# Side-chain substitutions in a minibinder for a Streptomyces 2'-5' RNA ligase family protein

The starting design is a helical minibinder of 68 residues, modelled against a 2'-5' RNA ligase family protein from Streptomyces.

Target sequence: MTTHGDLAKGEHGGEHGADGWPDIPGDTALTLRIPEADPLVRAGFPAHVTVLYPFLHESRIDARLDGELSALFAGHDAFTLTFAAFGRYPGVLYLDPWPRDLVQVLTKELTQRWPEAVPYRGIFGAGLDPHLTVANSEGPATQEAAYDRLESDIATALPLVCRVRTVDLIVWDGSRWQSRTEYALG

Starting binder: EFDIEEELKNKEFTPESVEEILKKISKESKAEIKKLARELFEAMKKHGVDESDEIFKEVRKHFQAFFQ

Backbone model:
């Protein structure tokens, strides 16, 4: 029984529009949690590097598919990411994970197995560029001067060297992303 | 109110013009930003800017980092 999702969305709020947005209850994503970076982020969700968003709706993720994901990720060694460089555009500040290829290989394998799970619903072409979002679209407080201060403050904590041992499946419940399953890397 | 075709009128896709467009887009609501992002990428493709172009990759990372 889908309780809060059905009540929150009503009949119209629970459907994707023509562009595939908004997210609806049960939509999922696969991410790398980077807890070392939690003190640095101002986004509404804990620090992470996106592996694939959106992934399949949770209604398709039964025990058999969970087993497939577990086996897929177990075939990839745990690895280390280094965050030492910022990227910035108006409205967003992020850190670049290095090496990007270690994340991109996971995305590639997932999209080869589930080609219906297109990064960002295909709006930005077929690619996904790994990133760790620090701040995005916070109104006037996100103006360039505020981002200069934020970048300067964070720079004292860089480089971050982070061990990645799991991939996290997160589920949209209608108001926030919730961790559902952690899959171990090998 | 915000019109991608009007903003692109008489403009070339350069790092400077793209940054100006992104500044304007970044001030909209999250729902509108998603719609405008789609329109911007459609316009980039119409002007022959594809996934091999650095400016395409930069804009893509911008929006992906914005949406997580």
């Amino acid at each position: 029984m889908t309780t809060h999702g059905d009540l929150a969305k009503g009949e119209h709020g629970g459907e994707h529009g023509a562009d595939g947005w908004p997210d609806i209850p049960g939509d999922t994503a696969l991410t790398l949690r980077i807890p070392e970076a939690d003190p640095l982020v101002r986004a509404g969700f804990p620090a992470h590097v996106t592996v694939l968003y959106p992934f399949l709706h949770e209604s398709r993720i039964d025990a058999r598919l969970d087993g497939e994901l577990s086996a897929l990720f177990a075939g990839h060694d745990a690895f280390t990411l280094t965050f030492a460089a910022f990227g910035r555009y108006p409205g967003v500040l992020y850190l670049d994970p290095w090496p990007r290829d270690l994340v991109q290989v996971l995305t590639k394998e997932l999209t080869q197995r589930w080609p219906e799970a297109v990064p960002y619903r295909g709006i930005f072409g077929a690619g996904l560029d790994p990133h760790l979002t620090v701040a995005n679209s916070e109104g006037p407080a996100t103006q360039e001067a505020a981002y200069d201060r934020l970048e300067s403050d964070i720079a004292t904590a860089l480089p971050l060297v982070c061990r990645v041992r799991t991939v996290d499946l997160i589920v949209w419940d209608g108001s926030r992303w919730q961790s559902r399953t952690e899959y171990a890397l090998g | 109110e915000f019109d991608i075709e009007e903003e692109l009128k008489n403009k070339e896709f350069t790092p400077e013009s793209v940054e100006e467009i992104l500044k304007k887009i970044s001030k909209e609501s999250k729902a509108e930003i998603k719609k405008l992002a789609r329109e911007l990428f459609e316009a980039m493709k119409k002007h022959g800017v594809d996934e091999s172009d650095e400016i395409f990759k930069e804009v893509r990372k911008h929006f992906q980092a914005f949406f997580q």

Helix 4 and the C-terminal tail of the binder lie across the target's strands around Y89, H131 and H48, and against its loop from Y120 to D129. Helix 3 meets the same loop and target W21, while helix 2 rests on target Y89 and P90. Every structure and every effect on binding described here comes from computation, not experiment. Each design is made from, and compared with, the best so far, called the incumbent.

## The C-terminal tail and helix 4

The Q68S variant is predicted to leave the binder just as able to bind the target, and is not kept. The terminal glutamine hydrogen-bonds to target H48 and, through its backbone, to T50, Y120 and H131. Serine exchanges these bonds for packing on target T133, which suggests that they contribute little in this pose.

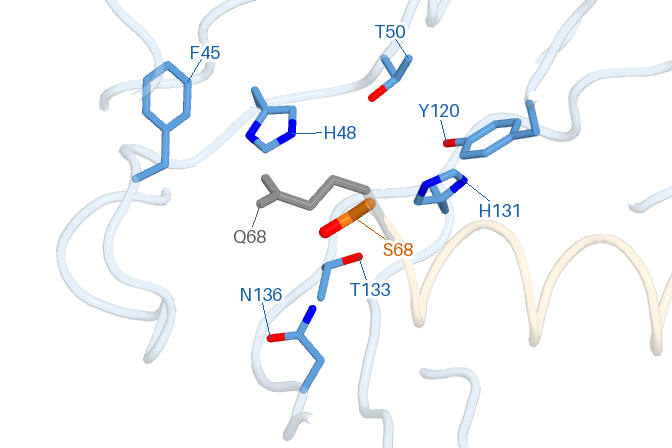
Q68S near target H48, T50 and T133, with the old side chain gray, the new one orange and target residues blue. These views use one predicted model apiece and draw its polar contacts as dashes; some don't hold up in repeat predictions, and the text doesn't count them.

If K61R is introduced in helix 4, binding is predicted to improve, and this design becomes the incumbent. Like lysine, arginine packs on target Y94 and D129 and forms a salt bridge with D96, close to the like charge of R100. Binder Q68 gains contact with target T133 but loses its bond to H48. The contacts offer no clear explanation for the gain.

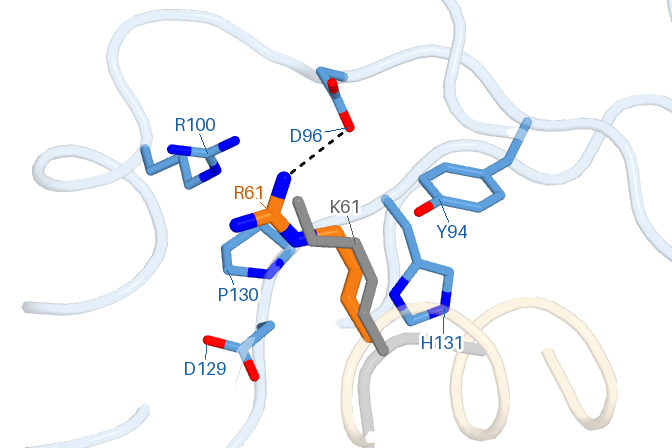
K61R among target Y94, D96, R100 and D129.

## Helices 2 and 4 and the target's Y89–P90 edge

With K27I introduced in helix 2, predicted affinity falls, so lysine stays. The lysine only grazes target P140, and isoleucine only grazes P90. Elsewhere, contacts are both made and broken, with binder S26 leaving target P90 and binder F56 leaving F124. The cost may therefore be indirect.

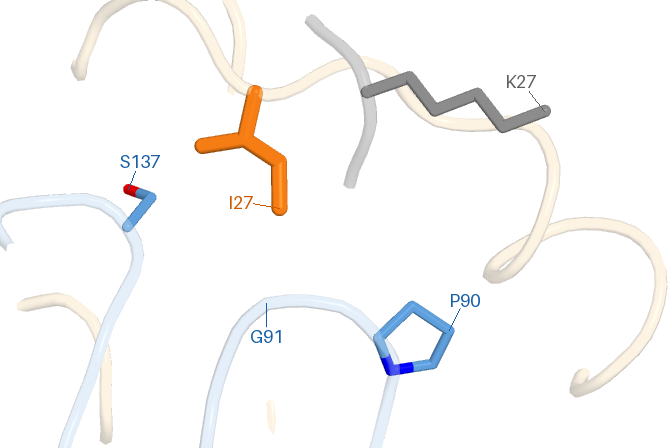
K27I near target P90, G91 and S137, with the old binder laid onto the new pose.

Judged against the incumbent, K23R, F56P and R60Q together confer greatly diminished predicted binding and are discarded. The variant cannot be placed reliably on the target. Previously, K23 packed on target P90, F56 and R60 packed on F124, and R60 paired with D129. Proline could distort helix 4, and glutamine cannot form a salt bridge, but their effects are not separable.

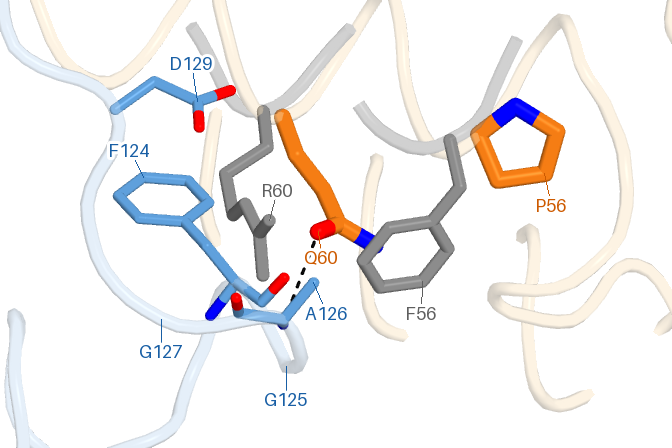
R60Q and F56P beside target F124, G127 and D129.

F66Y, at the end of helix 4, is expected to leave binding about the same and is not adopted. Either ring packs on target V92 and N136, with a backbone hydrogen bond to N136. Tyrosine loses contact with target S137, and its hydroxyl finds no partner.

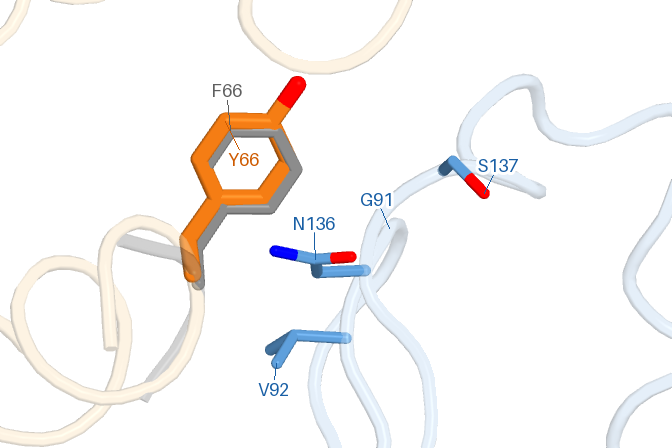
F66Y beside target V92, N136 and S137.

If S26A, K30L and A65H are introduced together, binding is expected to improve greatly, and all three are carried forward. The pose shifts. In helix 4, H65 keeps the alanine's packing on target Y94 and H131, extends to Y89, V92 and T133, and hydrogen-bonds to T133 through its side chain. A ring with polar nitrogens plausibly suits this mixed aromatic and polar surface.

In helix 2, A26 stays on target P90 and gains a backbone bond to S137. In helix 3, L30 still touches target E138 but gives up the lysine's salt bridge. Binder H62 also gains a bond to the backbone of target P90. H65 shows the largest change in contacts, but no variant isolates its contribution.

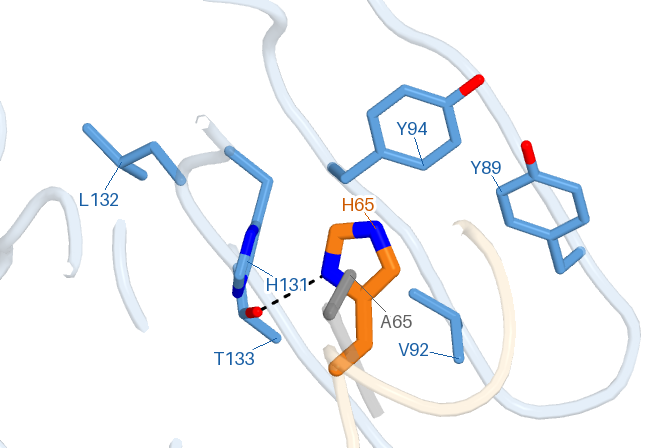
A65H among target Y89, V92, Y94, H131 and T133.

With H62Q introduced in helix 4, computed affinity falls, and histidine is retained. Glutamine still packs on target Y89 but loses both the packing and the backbone hydrogen bond at P90. These losses may contribute, although one substitution cannot show that they are the cause.

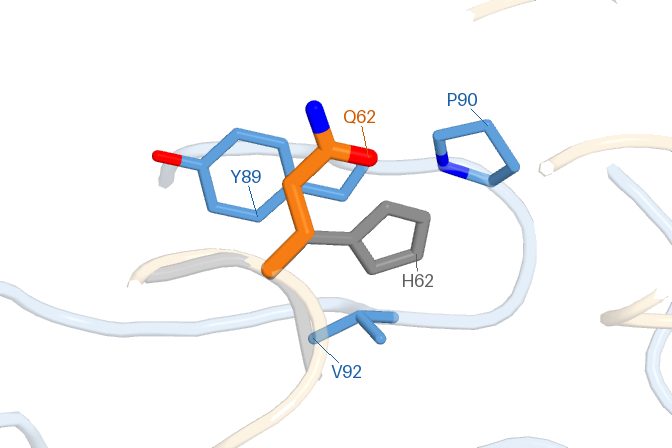
H62Q beside target Y89, P90 and V92.

## Helices 3 and 4 and the tail pocket

Relative to the incumbent, K35Y, F41L and R60Y confer much poorer predicted binding and are dropped. No dependable pose emerges. In the incumbent, K35 lies at the fringe near target D19, F41 packs on I123 and F124, and R60 pairs with D129. Binder R60 is again among the residues replaced, though the helix 3 substitutions may share the blame.

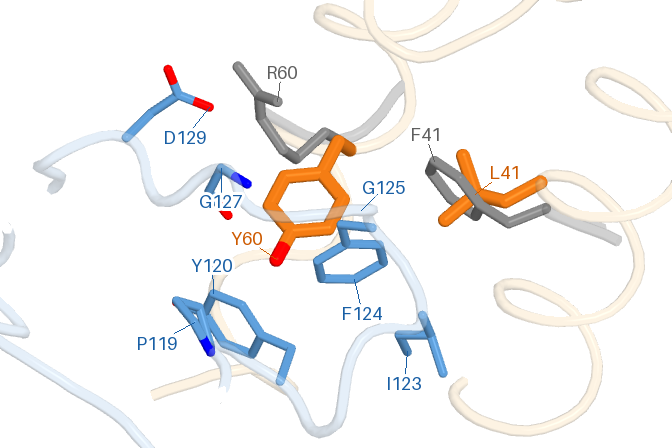
R60Y and F41L near target I123, F124 and D129, with the variant laid onto the earlier design's pose.

The variant with F41M, E54P and Q68L is predicted to bind better and becomes the incumbent. M41 preserves the packing on target I123 and F124, and position 54 makes no lasting contact as either residue. In the shifted pose, binder Q68 lay against target Y53, I170 and W177 and hydrogen-bonded to H48 and W177. Leucine gives up those bonds, keeps the packing and extends it to F45 and H48, while its backbone bonds to T50 and Y120. A nonpolar side chain plausibly suits this largely aromatic pocket, but the gain belongs to the set.

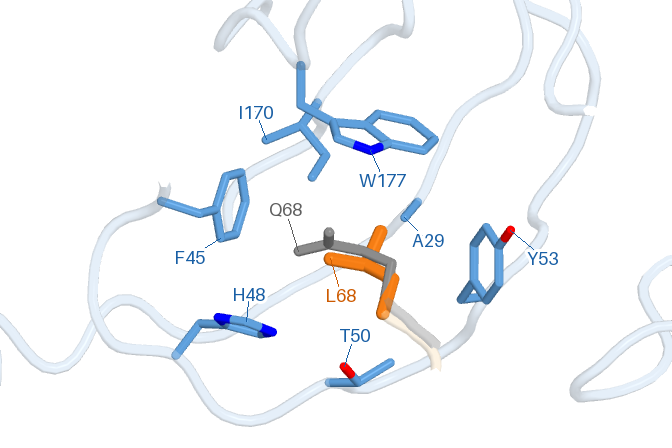
Q68L among target F45, H48, Y53, I170 and W177.

If F56W, H62T and F66Y are introduced, predicted binding stays about the same, so the incumbent stands. T62, like Q62, keeps target Y89 and loses P90. However, Y66 now hydrogen-bonds to the backbone of target P90, and W56 to that of F124. These bonds may offset the loss, or the histidine's bond may not be decisive.

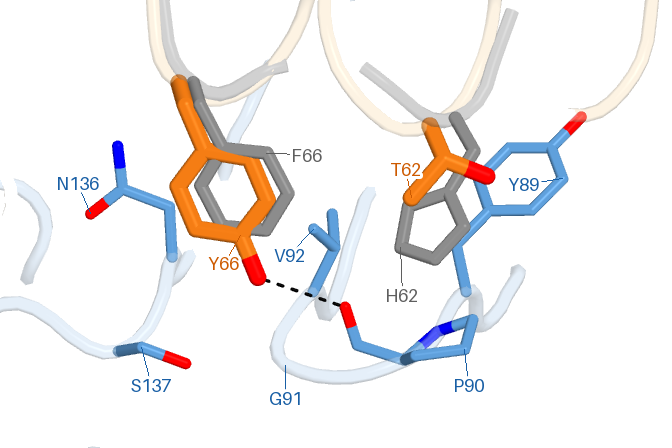
F66Y and H62T near target Y89, P90, V92 and N136.

## The target's F124 loop and the binder's periphery

With K34R, R60Q and F63Y introduced, modelled affinity falls sharply, and none is kept. R34 leaves target W21, where lysine packed, and Y63 stays on F124. Q60 still packs on target F124 and G127, but trades the D129 salt bridge for a bond to the F124 backbone. The lost charge pair is a plausible cause, though not an isolated one.

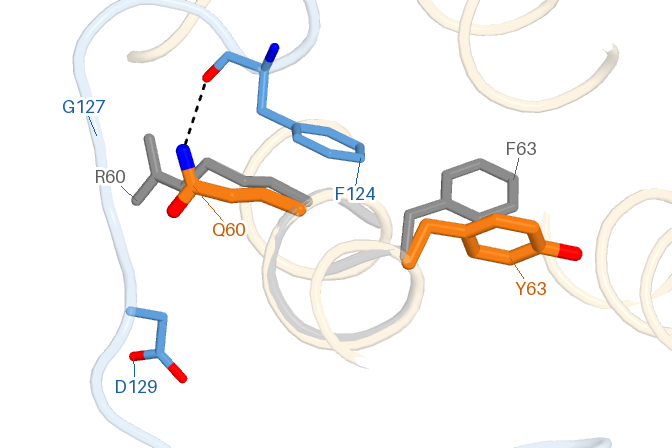
R60Q and F63Y beside target F124, G127 and D129.

Judged against the incumbent, F56W alone confers no appreciable change in predicted binding and is set aside. Tryptophan keeps the packing on target F124 and again bonds to its backbone. An extra hydrogen bond need not help, perhaps because it merely replaces one to water.

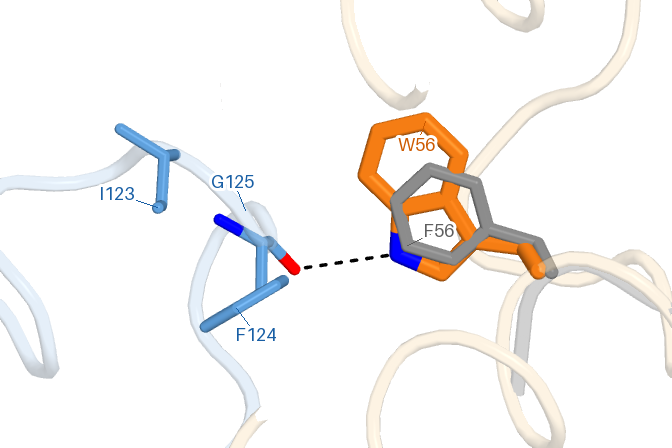
F56W beside target I123, F124 and G125.

R38P, in helix 3, is expected to leave the binder just as able to bind, and is not retained. Proline packs on target I123 as arginine did, although binder F67 loses contact with that residue. The arginine's charge appears dispensable here.

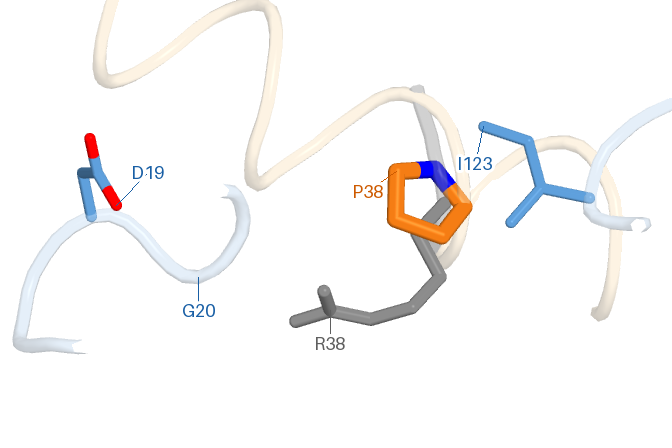
R38P near target D19, G20 and I123.

If F63L is introduced in helix 4, binding is expected to hold steady, and the incumbent is unchanged. Leucine also packs on target F124, so a nonpolar side chain seems sufficient. Binder Q64 loses its backbone bond to target H131 without evident cost.

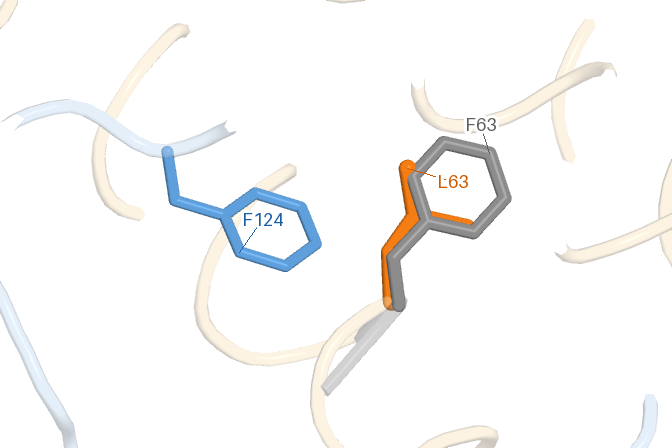
F63L against target F124.

With A26I, K34M and Q64M introduced, predicted affinity drops steeply, and the set is rejected. I26 and M34 keep their contacts with target P90 and W21, respectively. M64 packs more widely than glutamine, adding target L128, D129 and H131. However, it cannot make the side-chain bonds to the backbone of G127 and D129, and the bond to H131 also disappears. Covering polar backbone without a partner may be costly, as may the extra bulk at position 26.

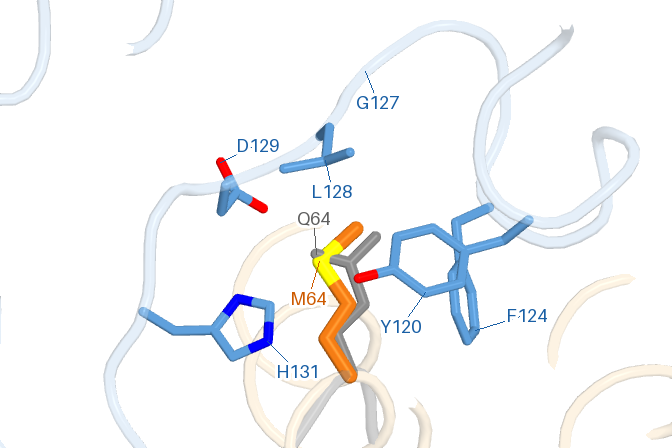
Q64M among target Y120, F124, G127, D129 and H131.

Compared with the incumbent, N10G confers no real change in computed binding and is not carried forward. Neither residue at this binder loop position makes sustained contact with the target.

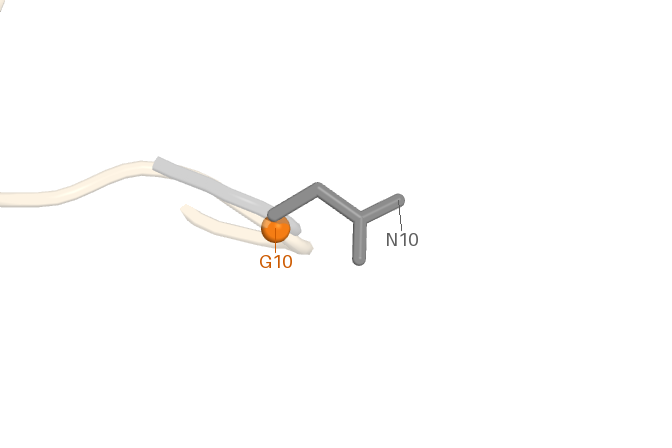
N10G, with no target residue close enough to be drawn.

The variant with K34L, M41F and R60Y is predicted to be less able to bind, and is discarded. L34 extends from target W21 to I123 and F124, where F41 packs as methionine did. Y60 touches target F124 and G125 but loses G127 and the D129 salt bridge. Binder E51 and F56 also lose their hold on this loop. The added nonpolar packing apparently fails to compensate.

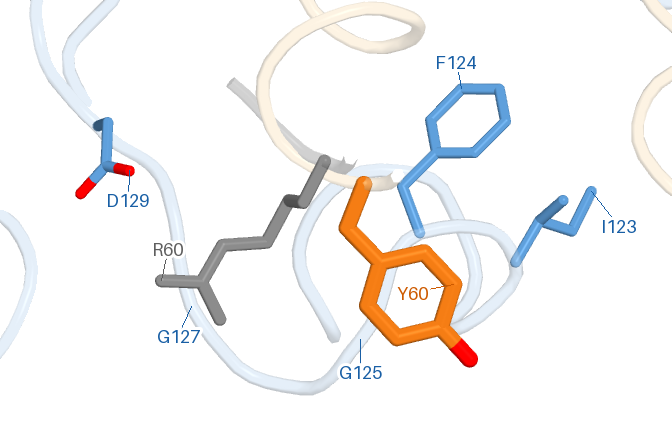
R60Y near target F124, G125, G127 and D129.

## What the target wants from a binder

The best design carries S26A, K30L, F41M, E54P, K61R, A65H and Q68L. It has a confidently modelled interface and is predicted to bind far better than the starting design.

Best design: EFDIEEELKNKEFTPESVEEILKKIAKESLAEIKKLARELMEAMKKHGVDESDPIFKEVRRHFQHFFL

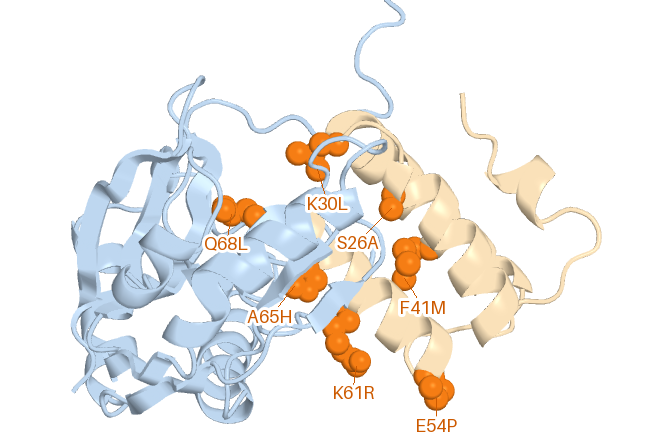
The whole final complex, with the target pale blue, the binder pale orange and side chains that differ from the start as orange spheres.

The predictions favor an interface carried by helix 4 and the tail. Single substitutions support arginine over lysine at binder position 61, and histidine over glutamine at 62, beside target Y89 and P90. Combined substitutions point, less certainly, to histidine at 65 against the target's strands, a small residue at 26 beside target P90, and leucine at 68 in the aromatic pocket.

Along the target's F124 loop, the predictions favor nonpolar packing from binder positions 41, 56 and 63, together with R60 to pair with target D129 and Q64 to bond to the loop's backbone. Every design replacing R60 or Q64 is predicted to bind worse, though always alongside other substitutions. Such replacements are best avoided, as are isoleucine at 27 and, tentatively, proline at 56. Binder positions 10 and 38 tolerate the changes tried, and either aromatic residue tested serves at 56 and 66.